# Side-chain replacements in an antibody Fv against a phosphopantetheine-binding protein

The target is a phosphopantetheine-binding protein from Corynebacterium.

Target sequence: MTAQRDRVAEFVCEILYIDDEDLIDGDDTDLREFGLDSVRFMMLLDALELTGEEGVVQRIFAVPTIRTLVEETCRR

Starting Fv, with each chain numbered sequentially: VH: QVQLQQSRAELARPGASVKMSCKASGYISKYDRFQWVKQRPGQALEWIGYIYPDDGSTKNNQKFKDKATLTADKSSSTAYMQLSSLTSDDSAVYYCARRSPLSDYWGQGTTLTVSS VL: DIVLTQSPAILSVTPGDSVSLSCRASQSVMQVLHWYQQRSHESPRLLITYTILRFSGIPSRFSGNGSGTDFTLNINSVETEDFGMYFCQQSFHYPVTFGGGTKLEIK

Structure prediction before any mutation:
Amino acid sequence: MTAQRDRVAEFVCEILYIDDEDLIDGDDTDLREFGLDSVRFMMLLDALELTGEEGVVQRIFAVPTIRTLVEETCRR
Amino acid sequence: QVQLQQSRAELARPGASVKMSCKASGYISKYDRFQWVKQRPGQALEWIGYIYPDDGSTKNNQKFKDKATLTADKSSSTAYMQLSSLTSDDSAVYYCARRSPLSDYWGQGTTLTVSS
Amino acid sequence: DIVLTQSPAILSVTPGDSVSLSCRASQSVMQVLHWYQQRSHESPRLLITYTILRFSGIPSRFSGNGSGTDFTLNINSVETEDFGMYFCQQSFHYPVTFGGGTKLEIK
Repeated sequence: MTAQRDRVAEFVCEILYIDDEDLIDGDDTDLREFGLDSVRFMMLLDALELTGEEGVVQRIFAVPTIRTLVEETCRR
Repeated sequence: QVQLQQSRAELARPGASVKMSCKASGYISKYDRFQWVKQRPGQALEWIGYIYPDDGSTKNNQKFKDKATLTADKSSSTAYMQLSSLTSDDSAVYYCARRSPLSDYWGQGTTLTVSS
Repeated sequence: DIVLTQSPAILSVTPGDSVSLSCRASQSVMQVLHWYQQRSHESPRLLITYTILRFSGIPSRFSGNGSGTDFTLNINSVETEDFGMYFCQQSFHYPVTFGGGTKLEIK
């Protein structure tokens, strides 16, 4: 869990060009506030190996946070 | 800047095994992965798989599961690929690559020639 | 496995021409489609990633469009250094797969 959270956070910060300090609500920070468009959303899912199942994509799209990304990486 | 240096060209006999390497220089995140790609002239490029050097975990194309074995040494930032039970179909250029959302680095390729 | 079909196999053009290269996927890969250039005896070079994003250092004459199953790489005003192989790659479905390539050659 902690190792997966750190991996998720690194990719989020890299793709959105932000630092941990920008995550005001921690893992519940709404990533759309940092320019998460459809292309960057797919970049993030691809980096985290969360592609290939549209149900996973839809669940993350609904609540695009680090917490949701971590939950989906762990569900596999 | 990251550079990927691959091992020298290999000449092998059918039935033998070879092990090639891919050494990263420069900064590599422990969450990055090394990918391996096969290229034969006149055929599509083929993805072999990738390895996370931090914990050694892999994801493999099923087509290559019994052919290619991926390992890594995280202290030297080096990935390895061993090809076993060589046949002429294994003659190709093999690339290692590191791809992340904002980066794309490729080694220079290692040519394997399998001849009787 | 997702099949990526590139067309045409060979494009013969004169420098200054504008061209479009096609990549068609056997099922949707959404936007996770990338374009590479490979010159003779060189490693592949990423041009366009995630359908539309021009990679760092790539000239603006290269652009991409499409989604789902149909994708296009555009090269406006081909320059002499642009001749070589172009291939698409998808990473939405595993295993990662590549198209067979389009050779861009001088007429």

All structures and binding outcomes here come from computational prediction, and none has been measured experimentally.

## 1. Light-chain Gln31Ile and Ser91Thr

Together, light-chain Gln31Ile and Ser91Thr are predicted to strengthen binding. In CDR-L1, Gln31 only grazes the target's Ser38, Val39 and Met42, whereas Ile31 packs against Val39 and Met42. In CDR-L3, Thr91 keeps the hydrogen bond that serine makes to target Asp46.

A hydrocarbon side chain plausibly suits this hydrophobic stretch of helix better than an amide, although neither replacement is tested alone. Both enter the running best.

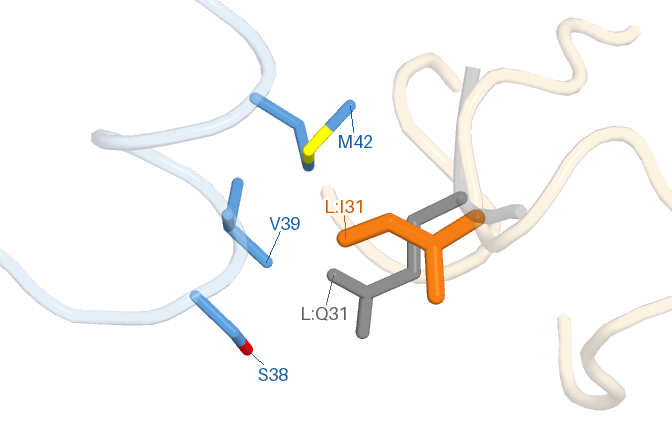
Light-chain Gln31Ile beside target Ser38, Val39 and Met42, with the old side chain in gray, the new one in orange and target residues in blue. Throughout, dashed lines are the polar contacts of just the one model drawn; the text follows the consensus of the predictions, so the two can differ.

## 2. Light-chain Leu53Ile

Light-chain Leu53Ile, in CDR-L2, is predicted to weaken binding. Either isomer rests on target Val39, but with isoleucine, light-chain Tyr50 loses Val39 and heavy-chain Pro101 loses target Met43, while light-chain Val32 picks up target Asp46. Branching closer to the backbone may disturb the surrounding packing. Leucine stays.

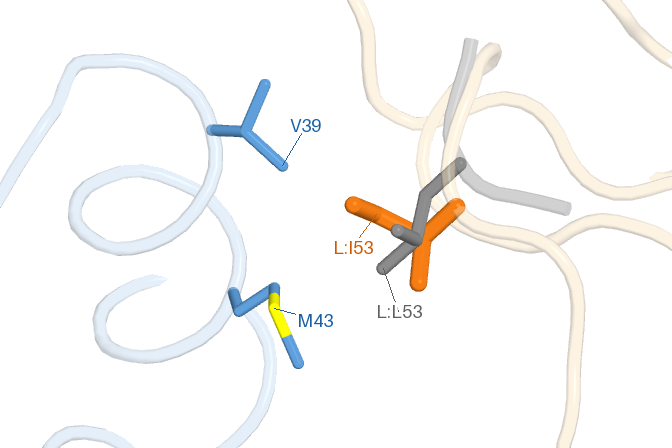
Light-chain Leu53Ile with target Val39 and Met43.

## 3. Heavy-chain Arg99Lys

With heavy-chain Arg99Lys, predicted binding is essentially unchanged. Neither side chain at this CDR-H3 position makes a lasting contact with the target, and the positive charge is preserved, which probably explains the tolerance. The running best keeps arginine.

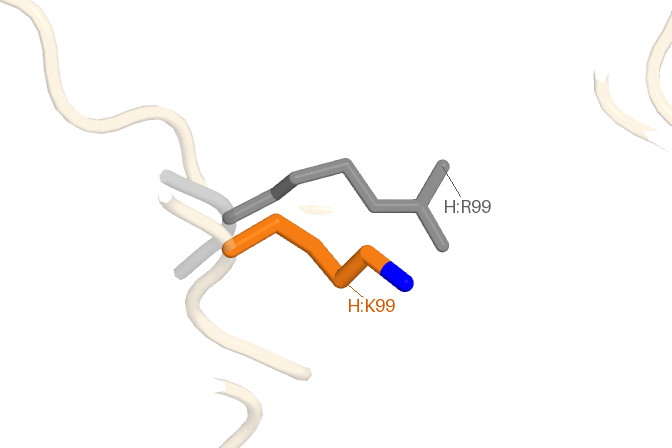
Heavy-chain Arg99Lys, with no target residue near enough to draw.

## 4. Light-chain Phe92Trp

The model predicts stronger binding for light-chain Phe92Trp. Both residues pack against the target loop at Thr51 and Gly52 and form backbone hydrogen bonds with it. Tryptophan gives up phenylalanine's contact with target Met42 but reaches Val57, in the helix beyond the loop.

The larger ring seems to cover this surface better, even though heavy-chain Pro101 loses target Met43. Trp92 is carried forward.

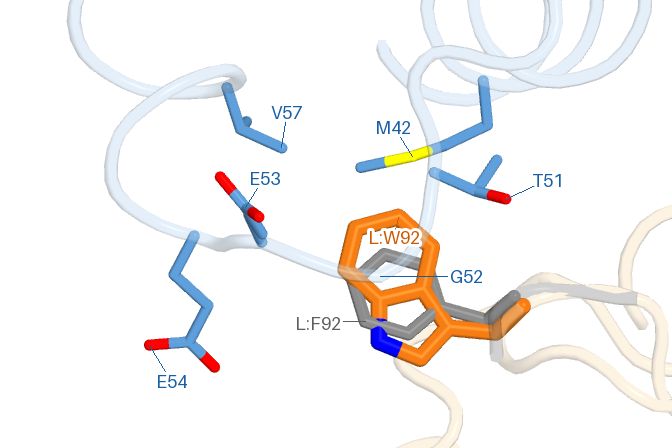
Light-chain Phe92Trp with target Met42, Thr51, Gly52, Glu53, Glu54 and Val57.

## 5. Heavy-chain Arg33Asn and light-chain Tyr50Asn

Combining heavy-chain Arg33Asn with light-chain Tyr50Asn is predicted to weaken binding greatly. In the running best, Arg33 in CDR-H1 forms a salt bridge with target Glu49. Tyr50 in CDR-L2 lies across the target's Val39, Met42, Met43 and Asp46, and hydrogen-bonds to the last.

The variant cannot be placed reliably on the target, so its contacts are unknown. Asparagine offers neither a positive charge nor a broad ring, and either loss, or both, could be responsible. Both replacements are dropped.

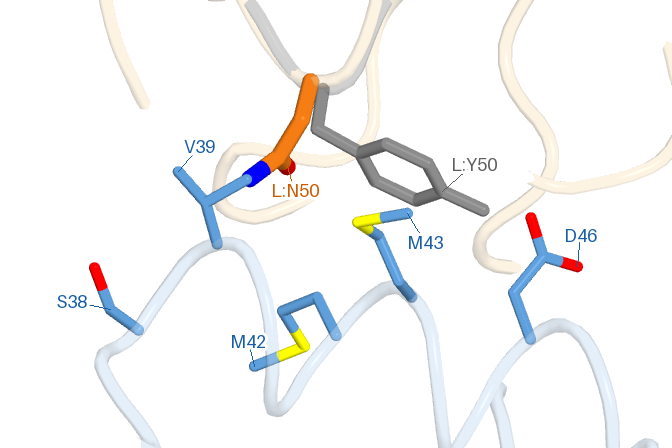
Light-chain Tyr50Asn, with the variant laid onto the earlier design's pose, beside target Ser38, Val39, Met42, Met43 and Asp46.

## 6. Light-chain Trp92Leu

A large loss of predicted binding follows light-chain Trp92Leu. Tryptophan spans target Thr51, Gly52 and Val57, while the leucine variant has no dependable modelled position on the target. Leucine has the same backbone groups and is also hydrophobic, so the missing ingredient is probably a wide, flat aromatic surface. Trp92 remains.

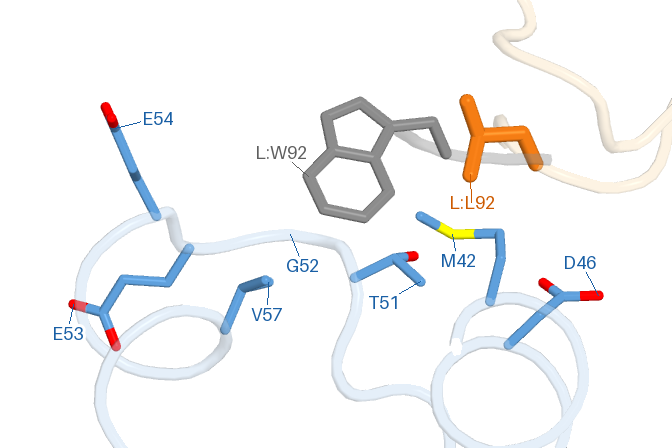
Light-chain Trp92Leu with target Met42, Asp46, Thr51, Gly52, Glu53, Glu54 and Val57.

## 7. Heavy-chain Ser100Thr

Heavy-chain Ser100Thr makes no appreciable difference to predicted binding. From CDR-H3, serine and threonine each just brush target Glu14, so the added methyl group apparently finds nothing useful to do. Serine is retained.

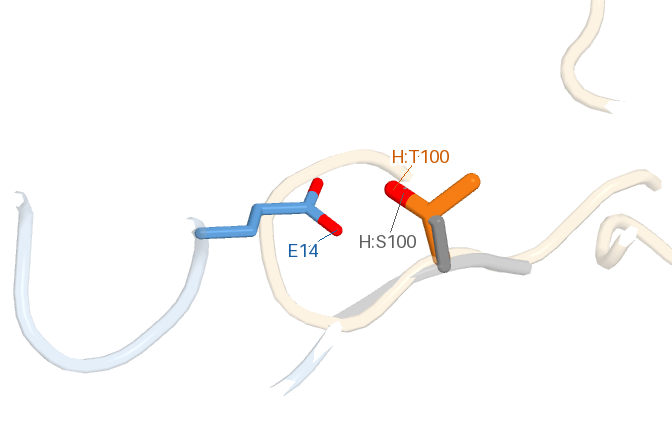
Heavy-chain Ser100Thr near target Glu14.

## 8. Light-chain Trp92Phe and Tyr94Leu

The pair of light-chain Trp92Phe and Tyr94Leu is predicted to weaken binding. Phe92 keeps the backbone hydrogen bonds and regains target Met42, but no longer reaches Val57. Also in CDR-L3, Tyr94 lightly touches target Glu49 and Thr51, whereas Leu94 holds no stable contact.

Undoing the replacement from variant 4 could account for the decline, so the share due to Leu94 is unclear. Neither is kept.

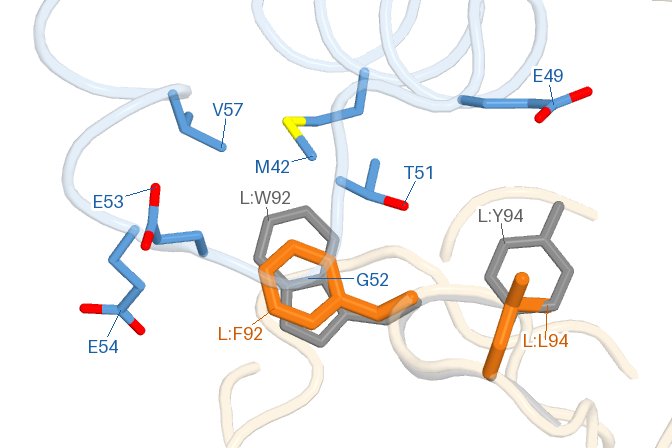
Light-chain Trp92Phe and Tyr94Leu with target Met42, Glu49, Thr51, Gly52, Glu53, Glu54 and Val57.

## 9. Heavy-chain Ser103Asn and light-chain His93Gln

Predicted binding strengthens with heavy-chain Ser103Asn and light-chain His93Gln. Position 103 in CDR-H3 has no persistent target contact either way. In CDR-L3, His93 packs on target Gly52, and Gln93 does so while adding a hydrogen bond to that residue's backbone.

Elsewhere, light-chain Trp92 gains target Glu53, heavy-chain Pro101 recovers target Met43, and heavy-chain Arg33 packs on target Glu49 as heavy-chain Tyr52 stops doing so. A flexible amide is a plausible partner for the exposed backbone at a glycine, but the gain can only be credited to the pair. Both join the running best.

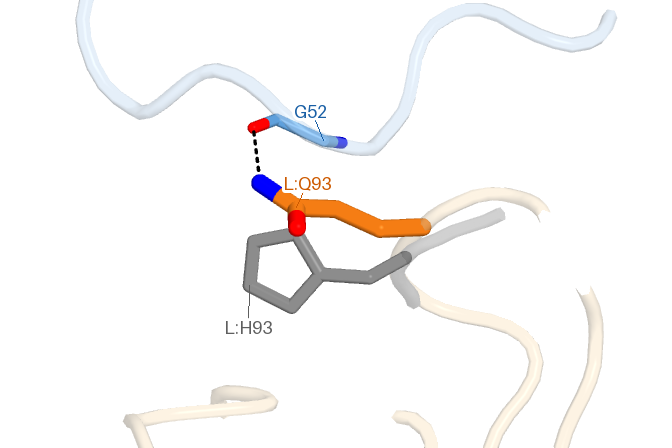
Light-chain His93Gln beside target Gly52.

## 10. Heavy-chain Asp54Ser

For heavy-chain Asp54Ser, the prediction is weaker binding. Neither residue at this CDR-H2 position steadily touches the target, yet three other heavy-chain contacts disappear: the Ser29 hydrogen bond to target Glu10, Arg33 packing on target Glu49, and Pro101 packing on target Glu14. Aspartate may help organize the heavy-chain loops, though the contacts do not show how. It stays.

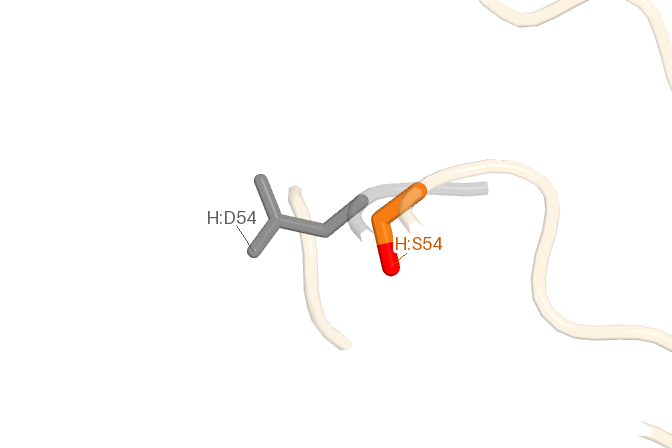
Heavy-chain Asp54Ser, with no target residue close enough to show.

## 11. Heavy-chain Ser57Asp and light-chain Leu53Ile

Heavy-chain Ser57Asp together with light-chain Leu53Ile is expected to weaken binding. Position 57 in CDR-H2 makes no sustained target contact before or after. Ile53 still meets target Val39, and heavy-chain Pro101 loses target Met43, as in variant 2. Since Ile53 is unfavorable by itself, this says little about Asp57. Both are set aside.

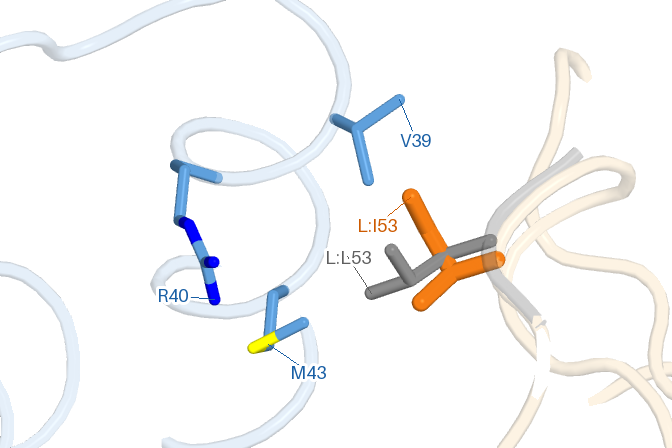
Light-chain Leu53Ile with target Val39, Arg40 and Met43.

## 12. Light-chain Trp92Phe

On its own, light-chain Trp92Phe is predicted to weaken binding. In the running best, tryptophan covers the target's Thr51, Gly52, Glu53, Glu54 and Val57. Phenylalanine keeps the backbone hydrogen bonds but covers only the first two.

The light-chain Gln93 hydrogen bond to target Gly52 also goes, and a few other contacts shift. The larger ring may therefore support its neighbor as well as burying more surface. Tryptophan is kept.

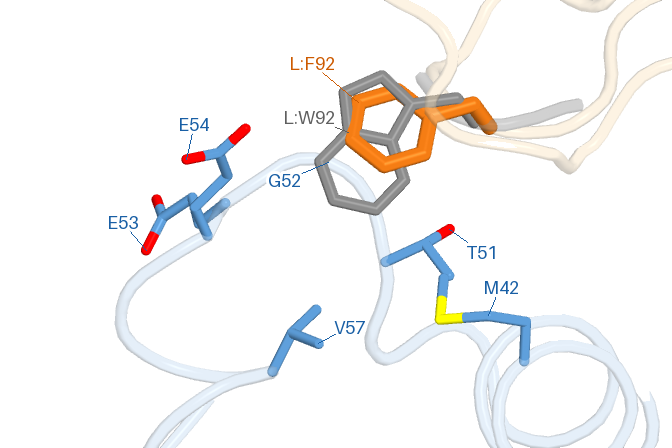
Light-chain Trp92Phe with target Met42, Thr51, Gly52, Glu53, Glu54 and Val57.

## 13. Heavy-chain Asp54Ser and Ser100Thr

Heavy-chain Asp54Ser plus Ser100Thr is predicted to weaken binding sharply. Position 54 remains out of steady contact, and Thr100 loses serine's faint touch on target Glu14. The same three heavy-chain contacts vanish as in variant 10.

The decline exceeds that for Ser54 alone, although Thr100 is neutral in variant 7, and the contacts do not explain the difference well. A replacement tolerated in one background may be costly in another. The running best is unchanged.

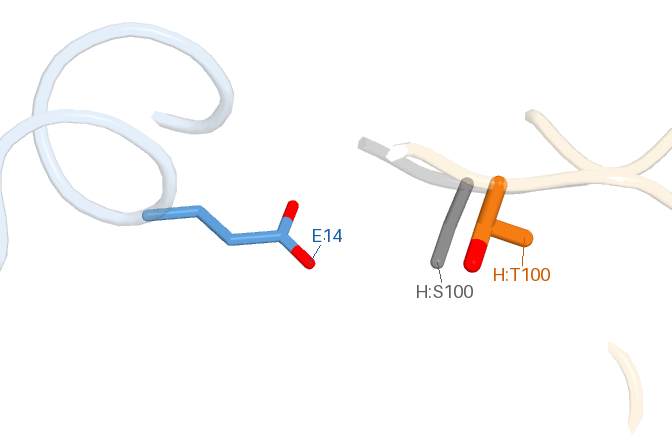
Heavy-chain Ser100Thr near target Glu14.

## 14. Heavy-chain Asp54Ser and light-chain Trp92Phe

Much weaker binding is predicted when heavy-chain Asp54Ser accompanies light-chain Trp92Phe. Position 54 again has no steady target partner, and Phe92 forfeits target Glu53, Glu54 and Val57, while light-chain Val32 gains target Asp46. Each replacement is unfavorable alone, and their costs appear to accumulate. Neither is adopted.

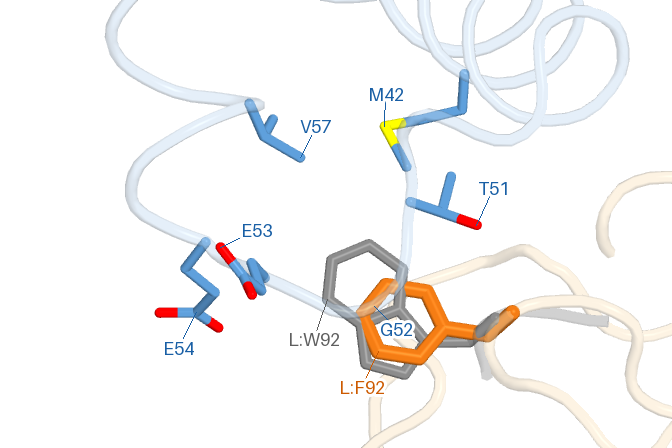
Light-chain Trp92Phe with target Met42, Thr51, Gly52, Glu53, Glu54 and Val57.

## 15. Heavy-chain Asp32Leu

Heavy-chain Asp32Leu, in CDR-H1, is predicted to weaken binding. Aspartate skims target Phe11, and leucine packs against it. Other contacts appear too, including a hydrogen bond from heavy-chain Ser100 to target Glu14, while light-chain Tyr50 loses target Val39.

These mostly favorable-looking changes do not explain the outcome, and they show that extra contacts need not mean a better design. Asp32 is retained.

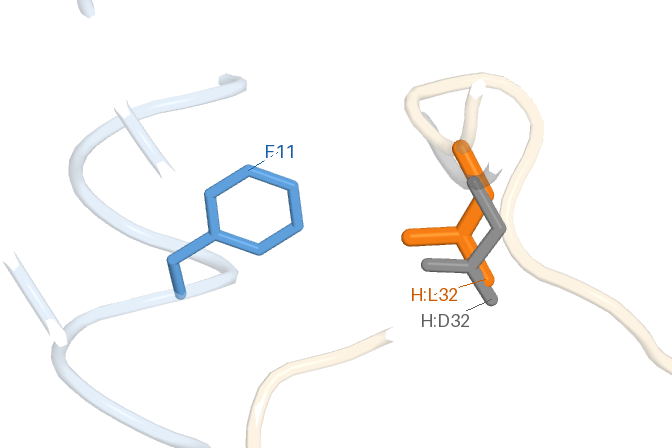
Heavy-chain Asp32Leu beside target Phe11.

## The resulting design

The overall best is variant 9, which carries light-chain Gln31Ile, Ser91Thr, Phe92Trp and His93Gln, plus heavy-chain Ser103Asn. It is predicted to bind far better than the starting Fv, and its interface is modelled with confidence.

Final sequence: VH: QVQLQQSRAELARPGASVKMSCKASGYISKYDRFQWVKQRPGQALEWIGYIYPDDGSTKNNQKFKDKATLTADKSSSTAYMQLSSLTSDDSAVYYCARRSPLNDYWGQGTTLTVSS VL: DIVLTQSPAILSVTPGDSVSLSCRASQSVMIVLHWYQQRSHESPRLLITYTILRFSGIPSRFSGNGSGTDFTLNINSVETEDFGMYFCQQTWQYPVTFGGGTKLEIK

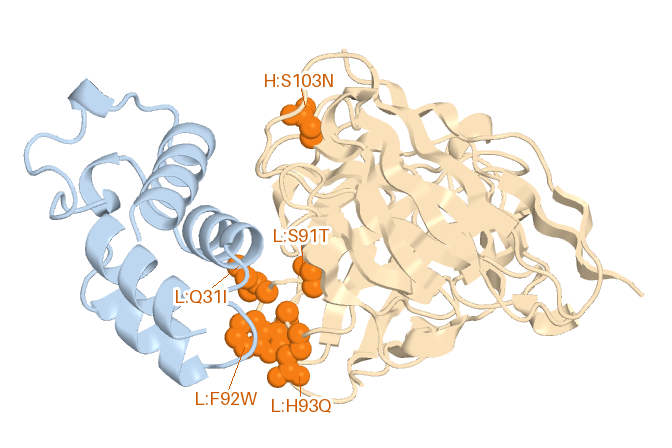
The whole final complex, with the target pale blue, the binder pale orange and side chains that differ from the start as orange spheres.

## What this target wants from a binder

The predictions most clearly favor a large aromatic residue at light-chain 92, lying over the target from Thr51 to Val57. Tryptophan does best, phenylalanine less well and leucine far worse. Beside it, the preferred design has light-chain Gln93 hydrogen-bonding to the backbone of target Gly52.

The target's helical face at Val39, Met42 and Met43 appears to suit hydrophobic cover, supplied by light-chain Met30, Ile31, Val32, Tyr50, Ile52 and Leu53. Heavy-chain Tyr31, Pro101 and Leu102 extend the packing across target Phe11, Glu14, Ile15 and Tyr17.

The target's acidic residues take hydrogen-bond donors or a positive charge. Asp46 pairs with light-chain Tyr50 and Thr91, Glu10 with heavy-chain Ser29, and Glu49 with heavy-chain Arg33, Tyr50 and Tyr52 and light-chain Tyr94. Most of these roles are read from the model and are not tested singly.

The predictions argue against shrinking light-chain 92, placing isoleucine at light-chain 53, or changing heavy-chain Arg33 and light-chain Tyr50 together to asparagine. They also favor heavy-chain Asp32 over leucine and Asp54 over serine, even though these aspartates make little or no direct contact with the target.